The target is a ferredoxin from Streptomyces.

Target sequence: MSGRPDADRDTSAAAPESGAGTQTWRVRVDATACMGTGICAGVAPGRFRVRDGVSHPTDEFVPPTQQVVDAAESCPLEAISVTHRDTGARIAPEE

Starting antibody Fv, numbered sequentially along each chain: VH: QVQLVQSGAEVKKPGASVKVSCKASGYTFTKDLLHWVRQAPGQGLEWMGYILPHKGRAKYNEKFKGKATMTSDTSASTAYMELSSLRSDDTAVYYCARIDQETNAMLYWGQGTTVTVSS VL: DIVMTQSPSTLSASVGDRVTITCKASQSINDFLAWYQQKPGKAPKLLISDASSLQSGVPSRFSGSGSGTEFTLTISSLQPDDFATYFCQQMYNFFRTFGQGTKLEIK

Predicted structure:
């Protein structure tokens, strides 16, 4: 009896999936805006590394992953963007 | 230098609640997460969740949803964790911790707050 | 969830011994692994991050190795200060799972 959807739950949906045809999201960090706070790596572990004061995505292209959206929306400097790989349409942060 | 100083030990009866504090210094409190970790007597460590102070947003390990409530007071650079409806198996040491920005490993730890629940 | 399994659970050794503690992940975590030391009544202390990077101020007799699913912490020559409990932790996903711990005792 565990069929409850939990839209607010942070879960990793990332790395274990076969990624070739499903890596439809592009993750970018604006190095001029990033201050290396580490929030991205804390919110989306395994998806970002901070080096020399700048965050870098572990992979530029990822499968759809809620934690990556959360990282983009949690960045206090709005340095992270998530877009559709093929169209460039914005996924996160909203607006 | 980064310091995390926690409130003192608590002894509670079942059914009560407790609020543990973690006062941060040596870094910009609003620009980082603060994590909570539990250690039951003689047991290992369990990650409970984090608070993101600038958003007032907490994220919880599912095991602790409904048990723990994480908040912060940015004007006091202090995070709080409230445990509700205490049971004897909530007896543990509770730590706050902050990651190292580059490794995402828990480099900075509070001294721990012992919560004892006994009837 | 990613399960982290340490072995052995308890290890008895003498000063001067070389000791090895193993941590196994239930799925690949690349190198997103840390090792901690904890003494009774104290908070955990970070020893190693990124599977093999020694934290500043940690003695060089500590080393870590591994990637993927199997990791080791090695103390090349055990000192009296090293008797403690050791934990691994993955930071590959949201759950940040710790291993159950290995208690290193004096023989």
């Amino acid at each position: 009896m565990s069929g409850r959807p939990d839209a607010d739950r942070d879960t990793s949906a990332a790395a274990p999936e076969s990624g070739a045809g499903t890596q439809t999201w592009r993750v970018r960090v604006d190095a001029t805006a990033c201050m290396g706070t580490g929030i991205c790596a804390g919110v989306a572990p395994g998806r970002f590394r901070v080096r020399d004061g700048v965050s870098h995505p572990t992979d530029e292209f990822v499968p759809p992953t809620q934690q990556v959206v959360d990282a983009a929306e949690s960045c206090p400097l709005e340095a992270i963007s998530v877009t559709h790989r093929d169209t460039g349409a914005r996924i996160a942060p909203e607006e | 230098q980064v310091q995390l100083v926690q409130s003192g030990a608590e002894v509670k009866k079942p059914g009560a609640s407790v609020k543990v504090s973690c006062k941060a210094s040596g870094y910009t409190f609003t620009k980082d997460l603060l994590h909570w970790v539990r250690q039951a007597p003689g047991q290992g460590l369990e990650w409970m969740g984090y608070i993101l102070p600038h958003k007032g947003r907490a994220k919880y390990n599912e095991k602790f949803k409904g048990k723990a409530t994480m908040t912060s007071d940015t004007s006091a650079s202090t995070a709080y964790m409230e445990l509700s409806s205490l049971r004897s198996d909530d007896t543990a040491v509770y730590y706050c911790a902050r990651i190292d920005q580059e490794t995402n490993a828990m480099l900075y730890w509070g001294q721990g707050t012992t919560v004892t629940v006994s009837s | 969830d990613i399960v982290m399994t340490q072995s052995p659970s308890t290890l008895s050794a003498s000063v001067g011994d070389r000791v090895t503690i193993t941590c196994k992940a239930s799925q690949s975590i690349n190198d997103f692994l840390a090792w901690y030391q904890q003494k009774p009544g104290k908070a955990p202390k970070l020893l190693i991050s990124d599977a093999s990077s020694l934290q500043s101020g940690v003695p060089s007799r500590f080393s870590g190795s591994g990637s993927g699913t199997e990791f080791t912490l090695t103390i090349s020559s055990l000192q009296p200060d090293d008797f403690a409990t050791y934990f691994c932790q993955q930071m590959y996903n949201f759950f940040r799972t710790f291993g159950q711990g290995t208690k290193l005792e004096i023989k």

All structures and binding outcomes here are computed predictions, not measurements.

The first step is heavy-chain H54→W + light-chain D31→W + light-chain R96→F. After these edits, the binder is predicted to hold the target far more loosely than the starting design, which remains the baseline. Originally, heavy-chain H54 and light-chain R96 hydrogen-bond to the backbones of target S74 and G42, respectively, and light-chain D31 forms a salt bridge with target R49. The variant cannot be placed reliably, but trading these polar groups for bulky rings plausibly explains the loss.

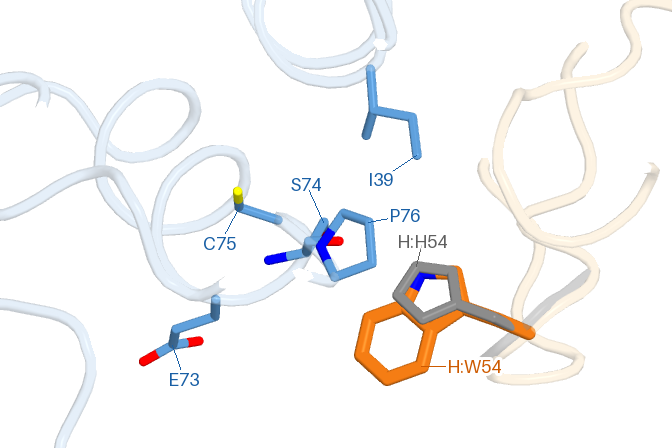
Heavy-chain H54→W overlaid on the baseline pose near target S74 and P76, with the old side chain gray, the new one orange and target residues blue. Here and below, any dashes link polar atoms that lie close in one sampled model; only those that persist from model to model count as bonds in the text.

When introduced into this binder, heavy-chain Y50→L + light-chain F32→L greatly impairs predicted binding. In the baseline, the heavy-chain ring rests on target V43 and the light-chain ring on target G46 and R49. Leucine may be a poor substitute for these flat surfaces, though there is no dependable model of the new complex to show it.

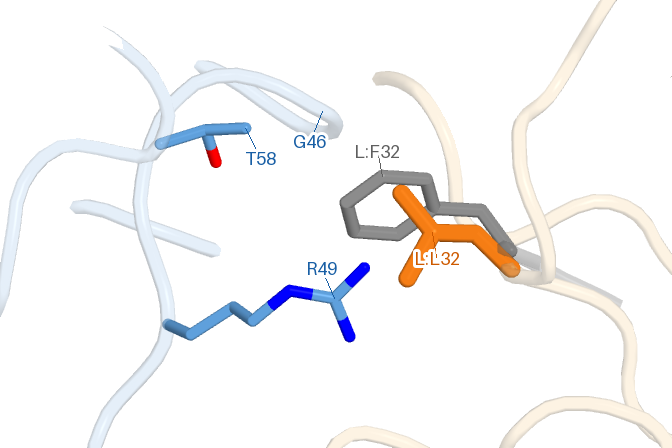
Light-chain F32→L overlaid on the baseline pose near target G46, R49 and T58.

The binder bearing heavy-chain L52→G + heavy-chain K55→S + light-chain N93→H is expected to engage the target far less tightly than the baseline. Its placement is uncertain. Glycine removes the side chain covering target I39 and S74, and serine is probably too short to keep lysine's hydrogen bond to the target E73 backbone.

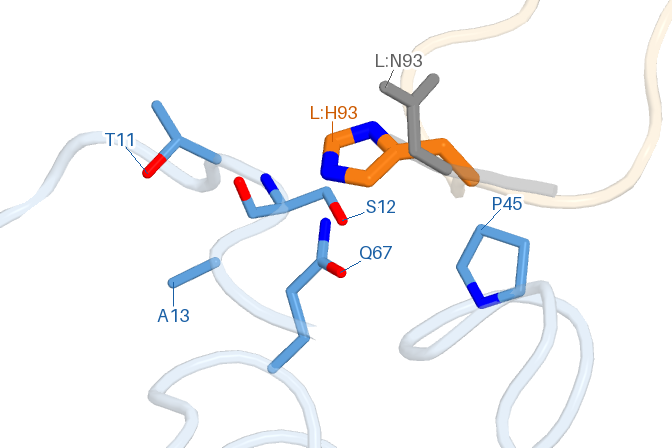
Light-chain N93→H overlaid on the baseline pose near target S12, P45 and Q67.

The heavy-chain L52→F + heavy-chain R57→D + light-chain M91→F variant is predicted to bind about as tightly as the baseline, and is not kept. Heavy-chain positions 52 and 57 lose contact with target S74, and heavy-chain Y50 leaves target V43. Gains may offset this: heavy-chain L33 joins F52 against target I39, and light-chain F91 forms a backbone-to-backbone hydrogen bond with target G46.

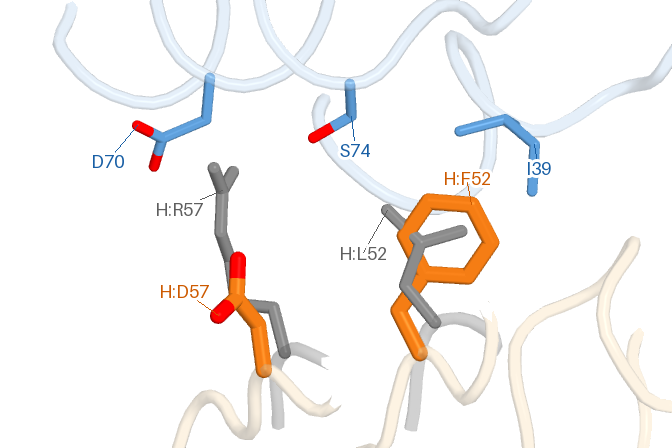
Heavy-chain L52→F + R57→D beside target I39, D70 and S74.

With light-chain F32→Q + F95→Y, the binder ranks far below the baseline in predicted affinity. No reliable pose emerges. Since light-chain F95 has no stable target contact to lose, suspicion falls on removing the ring that covers target G46 and R49, although neither edit is tested alone.

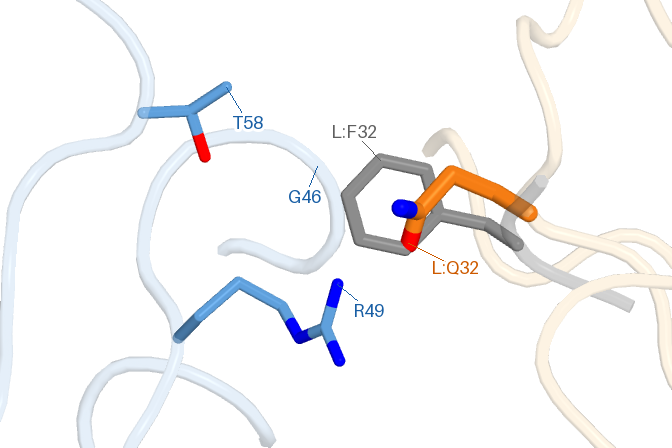
Light-chain F32→Q beside target G46, R49 and T58.

After heavy-chain I99→V + light-chain Y92→I, the modelled binder holds the target more loosely than the baseline does. Both original residues only graze the target, and neither replacement adds a contact. The cost may be indirect: light-chain R96 loses its hydrogen bond to target G42 and its packing against target P45.

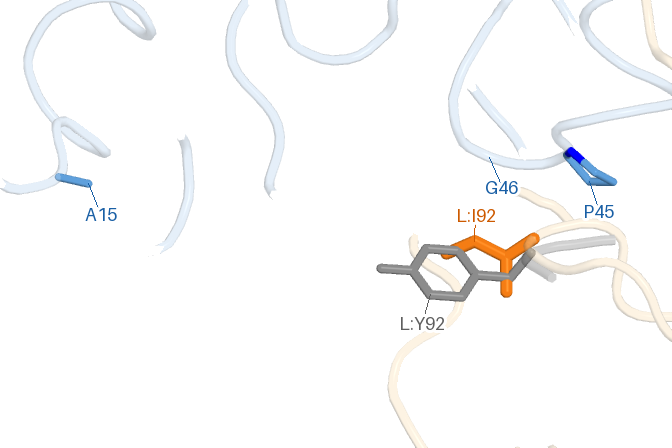
Light-chain Y92→I beside target P45 and G46.

Introducing light-chain D31→W + M91→L + F94→K severely impairs predicted binding, and leaves the binder's position unresolved. Light-chain M91 and F94 make only glancing contact in the baseline, so the likelier cost is at D31, where tryptophan cannot pair with the positive charge of target R49.

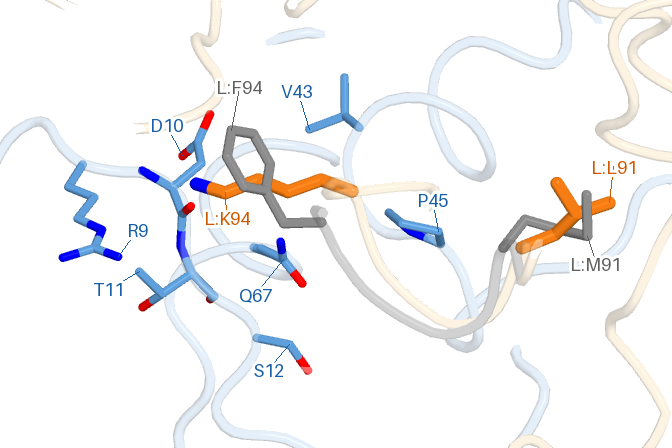
Light-chain F94→K + M91→L overlaid on the baseline pose near target S12, P45 and Q67.

The binder bearing heavy-chain K31→L + D32→H is predicted to engage the target more tightly, and becomes the baseline. The two charged residues only brush target T37 and I39. Now leucine lies against target P76, and histidine hydrogen-bonds to the target T37 backbone, a bond that heavy-chain Q101 gives up. Heavy-chain E102 also gains a bond to the target G53 backbone. Nonpolar contact with proline and a well-placed polar ring could both contribute.

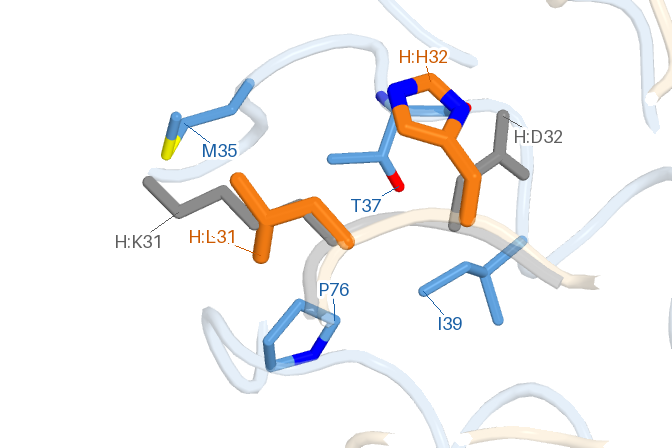
Heavy-chain K31→L + D32→H beside target T37, I39 and P76.

The heavy-chain L33→I + E102→S variant is expected to bind far less tightly than this baseline. Isoleucine keeps contact with target G42 while exchanging V43 for I39. The larger change is in CDR-H3, where glutamate lies along target V50 and R51 and hydrogen-bonds with R51, D52 and G53. Serine merely skims target R49 and V50, and is probably too short to sustain that network.

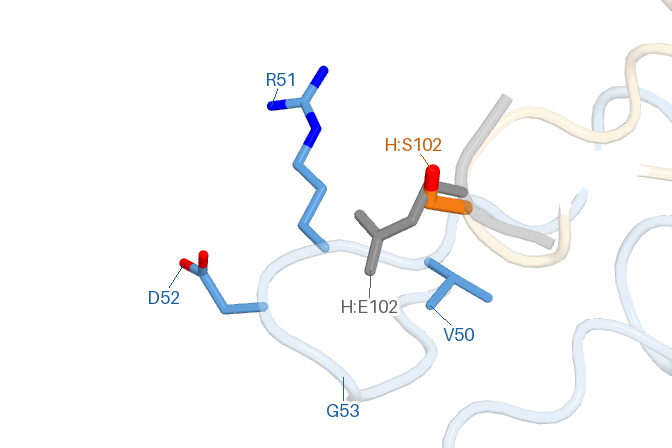
Heavy-chain E102→S beside target V50, R51, D52 and G53.

With heavy-chain R57→K + light-chain F32→Y, the binder ranks alongside the baseline in predicted affinity, and the edits are dropped. Heavy-chain R57 is by now peripheral, so little is lost when lysine makes no lasting contact. Tyrosine preserves the ring against target G46 and R49 and adds a hydrogen bond to target T58. Elsewhere, heavy-chain L33 reaches target I39 while light-chain R96 slips off target P45, so the changes may cancel.

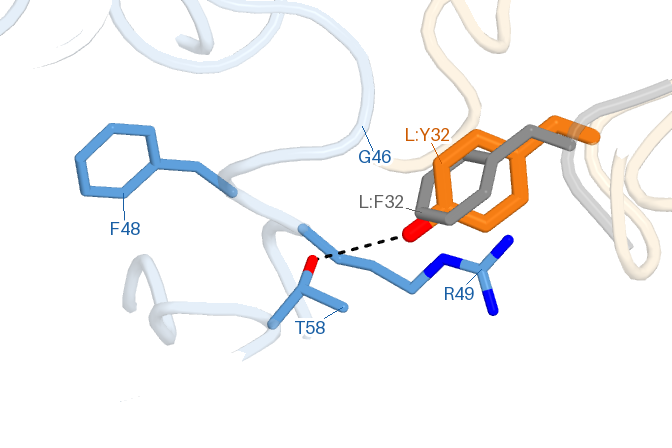
Light-chain F32→Y beside target G46, R49 and T58.

After heavy-chain H32→L + heavy-chain R57→K + light-chain N93→V, the binder is computed to hold the target more loosely than the baseline does. Leucine rests on target T37, but its side chain cannot replace histidine's hydrogen bond. Heavy-chain E102 also loses its bond to target G53 and sits near the like charge of target D52. New contacts, from light-chain V93 to target P16 and from heavy-chain Q101 to target G36 and T37, apparently do not compensate.

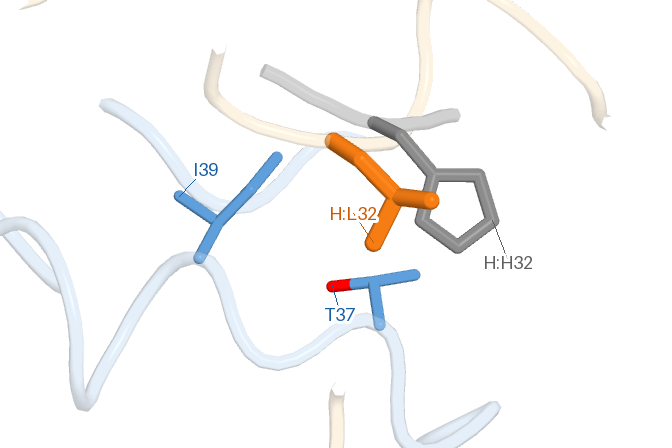
Heavy-chain H32→L beside target T37 and I39.

When introduced into the baseline, heavy-chain H54→F + heavy-chain Q101→S + light-chain Y92→L improves predicted binding, and all three edits are carried forward. Phenylalanine keeps histidine's contact with target P76, offering it a more hydrophobic ring. At the other two positions, faint contacts become hydrogen bonds: serine reaches the target G36 backbone, and leucine's backbone pairs with that of target G46. Smaller side chains may let both CDR3 loops settle closer, although light-chain R96 loses its packing against target P45.

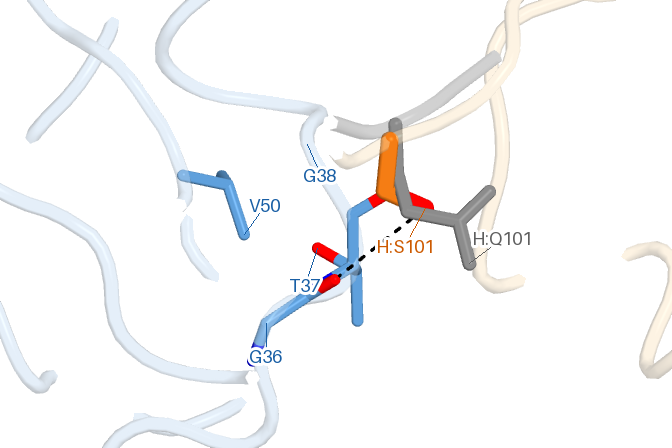
Heavy-chain Q101→S beside target G36, T37, G38 and V50.

The binder bearing heavy-chain L31→D + light-chain F32→I + light-chain R96→E is predicted to engage the target far less tightly than the new baseline. Heavy-chain position 31 shifts from target P76 to T37, isoleucine scarcely reaches target R49, and glutamate cannot donate arginine's hydrogen bond to target G42. Heavy-chain N104 also lets go of target A41. These losses seem to outweigh new packing against target V50 and P45.

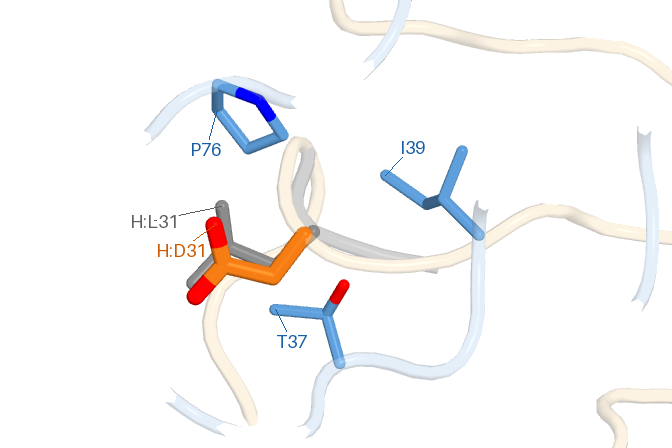
Heavy-chain L31→D beside target T37, I39 and P76.

The heavy-chain F54→Y + heavy-chain S101→L + light-chain L92→I variant is expected to bind less tightly than the baseline. Tyrosine still covers target P76, but the hydrogen bonds to target G36 and G46 disappear. Heavy-chain E102 again loses target G53 and approaches target D52. Leucine's bulk and isoleucine's branching near the backbone may each disturb the fit of their loops.

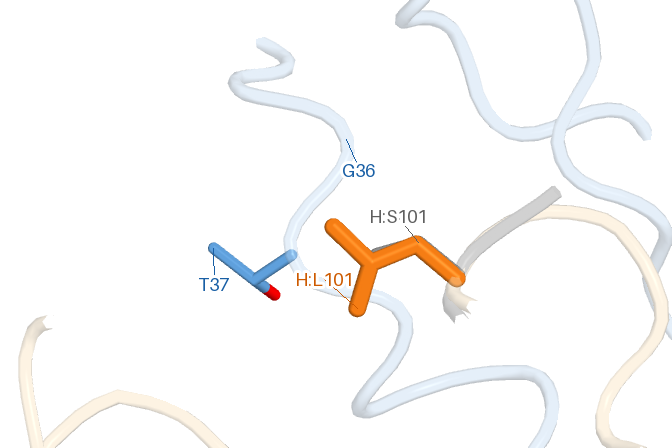
Heavy-chain S101→L beside target G36 and T37, with the baseline binder overlaid on the variant's pose.

With light-chain M91→K + N93→D, the binder ranks below the baseline in predicted affinity. Lysine, like methionine, only brushes target P45 and G46. Aspartate gains a hydrogen bond to target Q67, and light-chain F94 settles against target P45 and Q67, but light-chain R96 loses its bond to target G42. That loss, or a charge left without a partner on the target, may outweigh the gains.

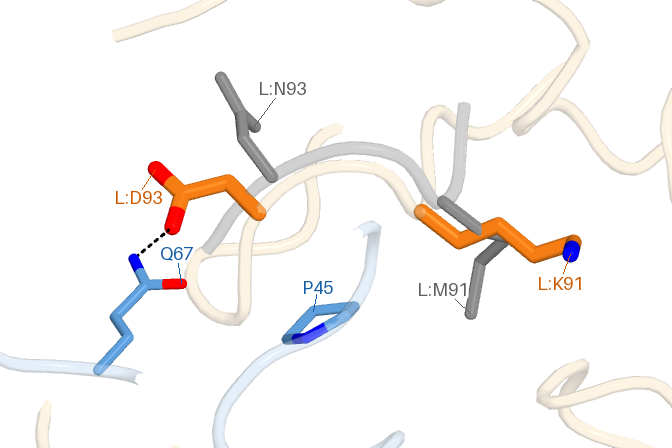
Light-chain M91→K + N93→D beside target P45 and Q67.

The best design carries heavy-chain K31→L + D32→H + H54→F + Q101→S and light-chain Y92→L. It is predicted to bind far better than the starting design, and its interface is modelled with moderate confidence.

Final sequence: VH: QVQLVQSGAEVKKPGASVKVSCKASGYTFTLHLLHWVRQAPGQGLEWMGYILPFKGRAKYNEKFKGKATMTSDTSASTAYMELSSLRSDDTAVYYCARIDSETNAMLYWGQGTTVTVSS VL: DIVMTQSPSTLSASVGDRVTITCKASQSINDFLAWYQQKPGKAPKLLISDASSLQSGVPSRFSGSGSGTEFTLTISSLQPDDFATYFCQQMLNFFRTFGQGTKLEIK

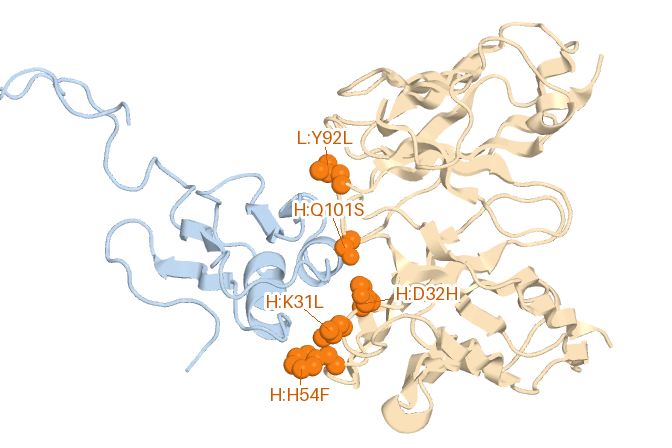
The final complex, with the target pale blue, the binder pale orange and the side chains that differ from the start as orange spheres.

Against this target, the predictions favor nonpolar packing surrounded by hydrogen bonds to exposed backbone. On the heavy chain, that means L31 and F54 against target P76, with L33, Y50 and L52 covering target I39, G42 and V43. The hydrogen bonds come from heavy-chain H32, K55, a small polar S101, a long E102 and N104, along with light-chain R96 and the backbone of light-chain L92. Target R49 and R51 are best met by acidic light-chain D31 and D50, with an aromatic ring at light-chain position 32.

Because every step combines edits, the role of each position is an inference. Still, the predictions disfavor variants that remove that ring, shorten heavy-chain E102, give up the charge of light-chain D31 or R96, or place isoleucine at light-chain position 92. Extra contacts at the rim do not appear to be worth losing hydrogen bonds to the target's backbone.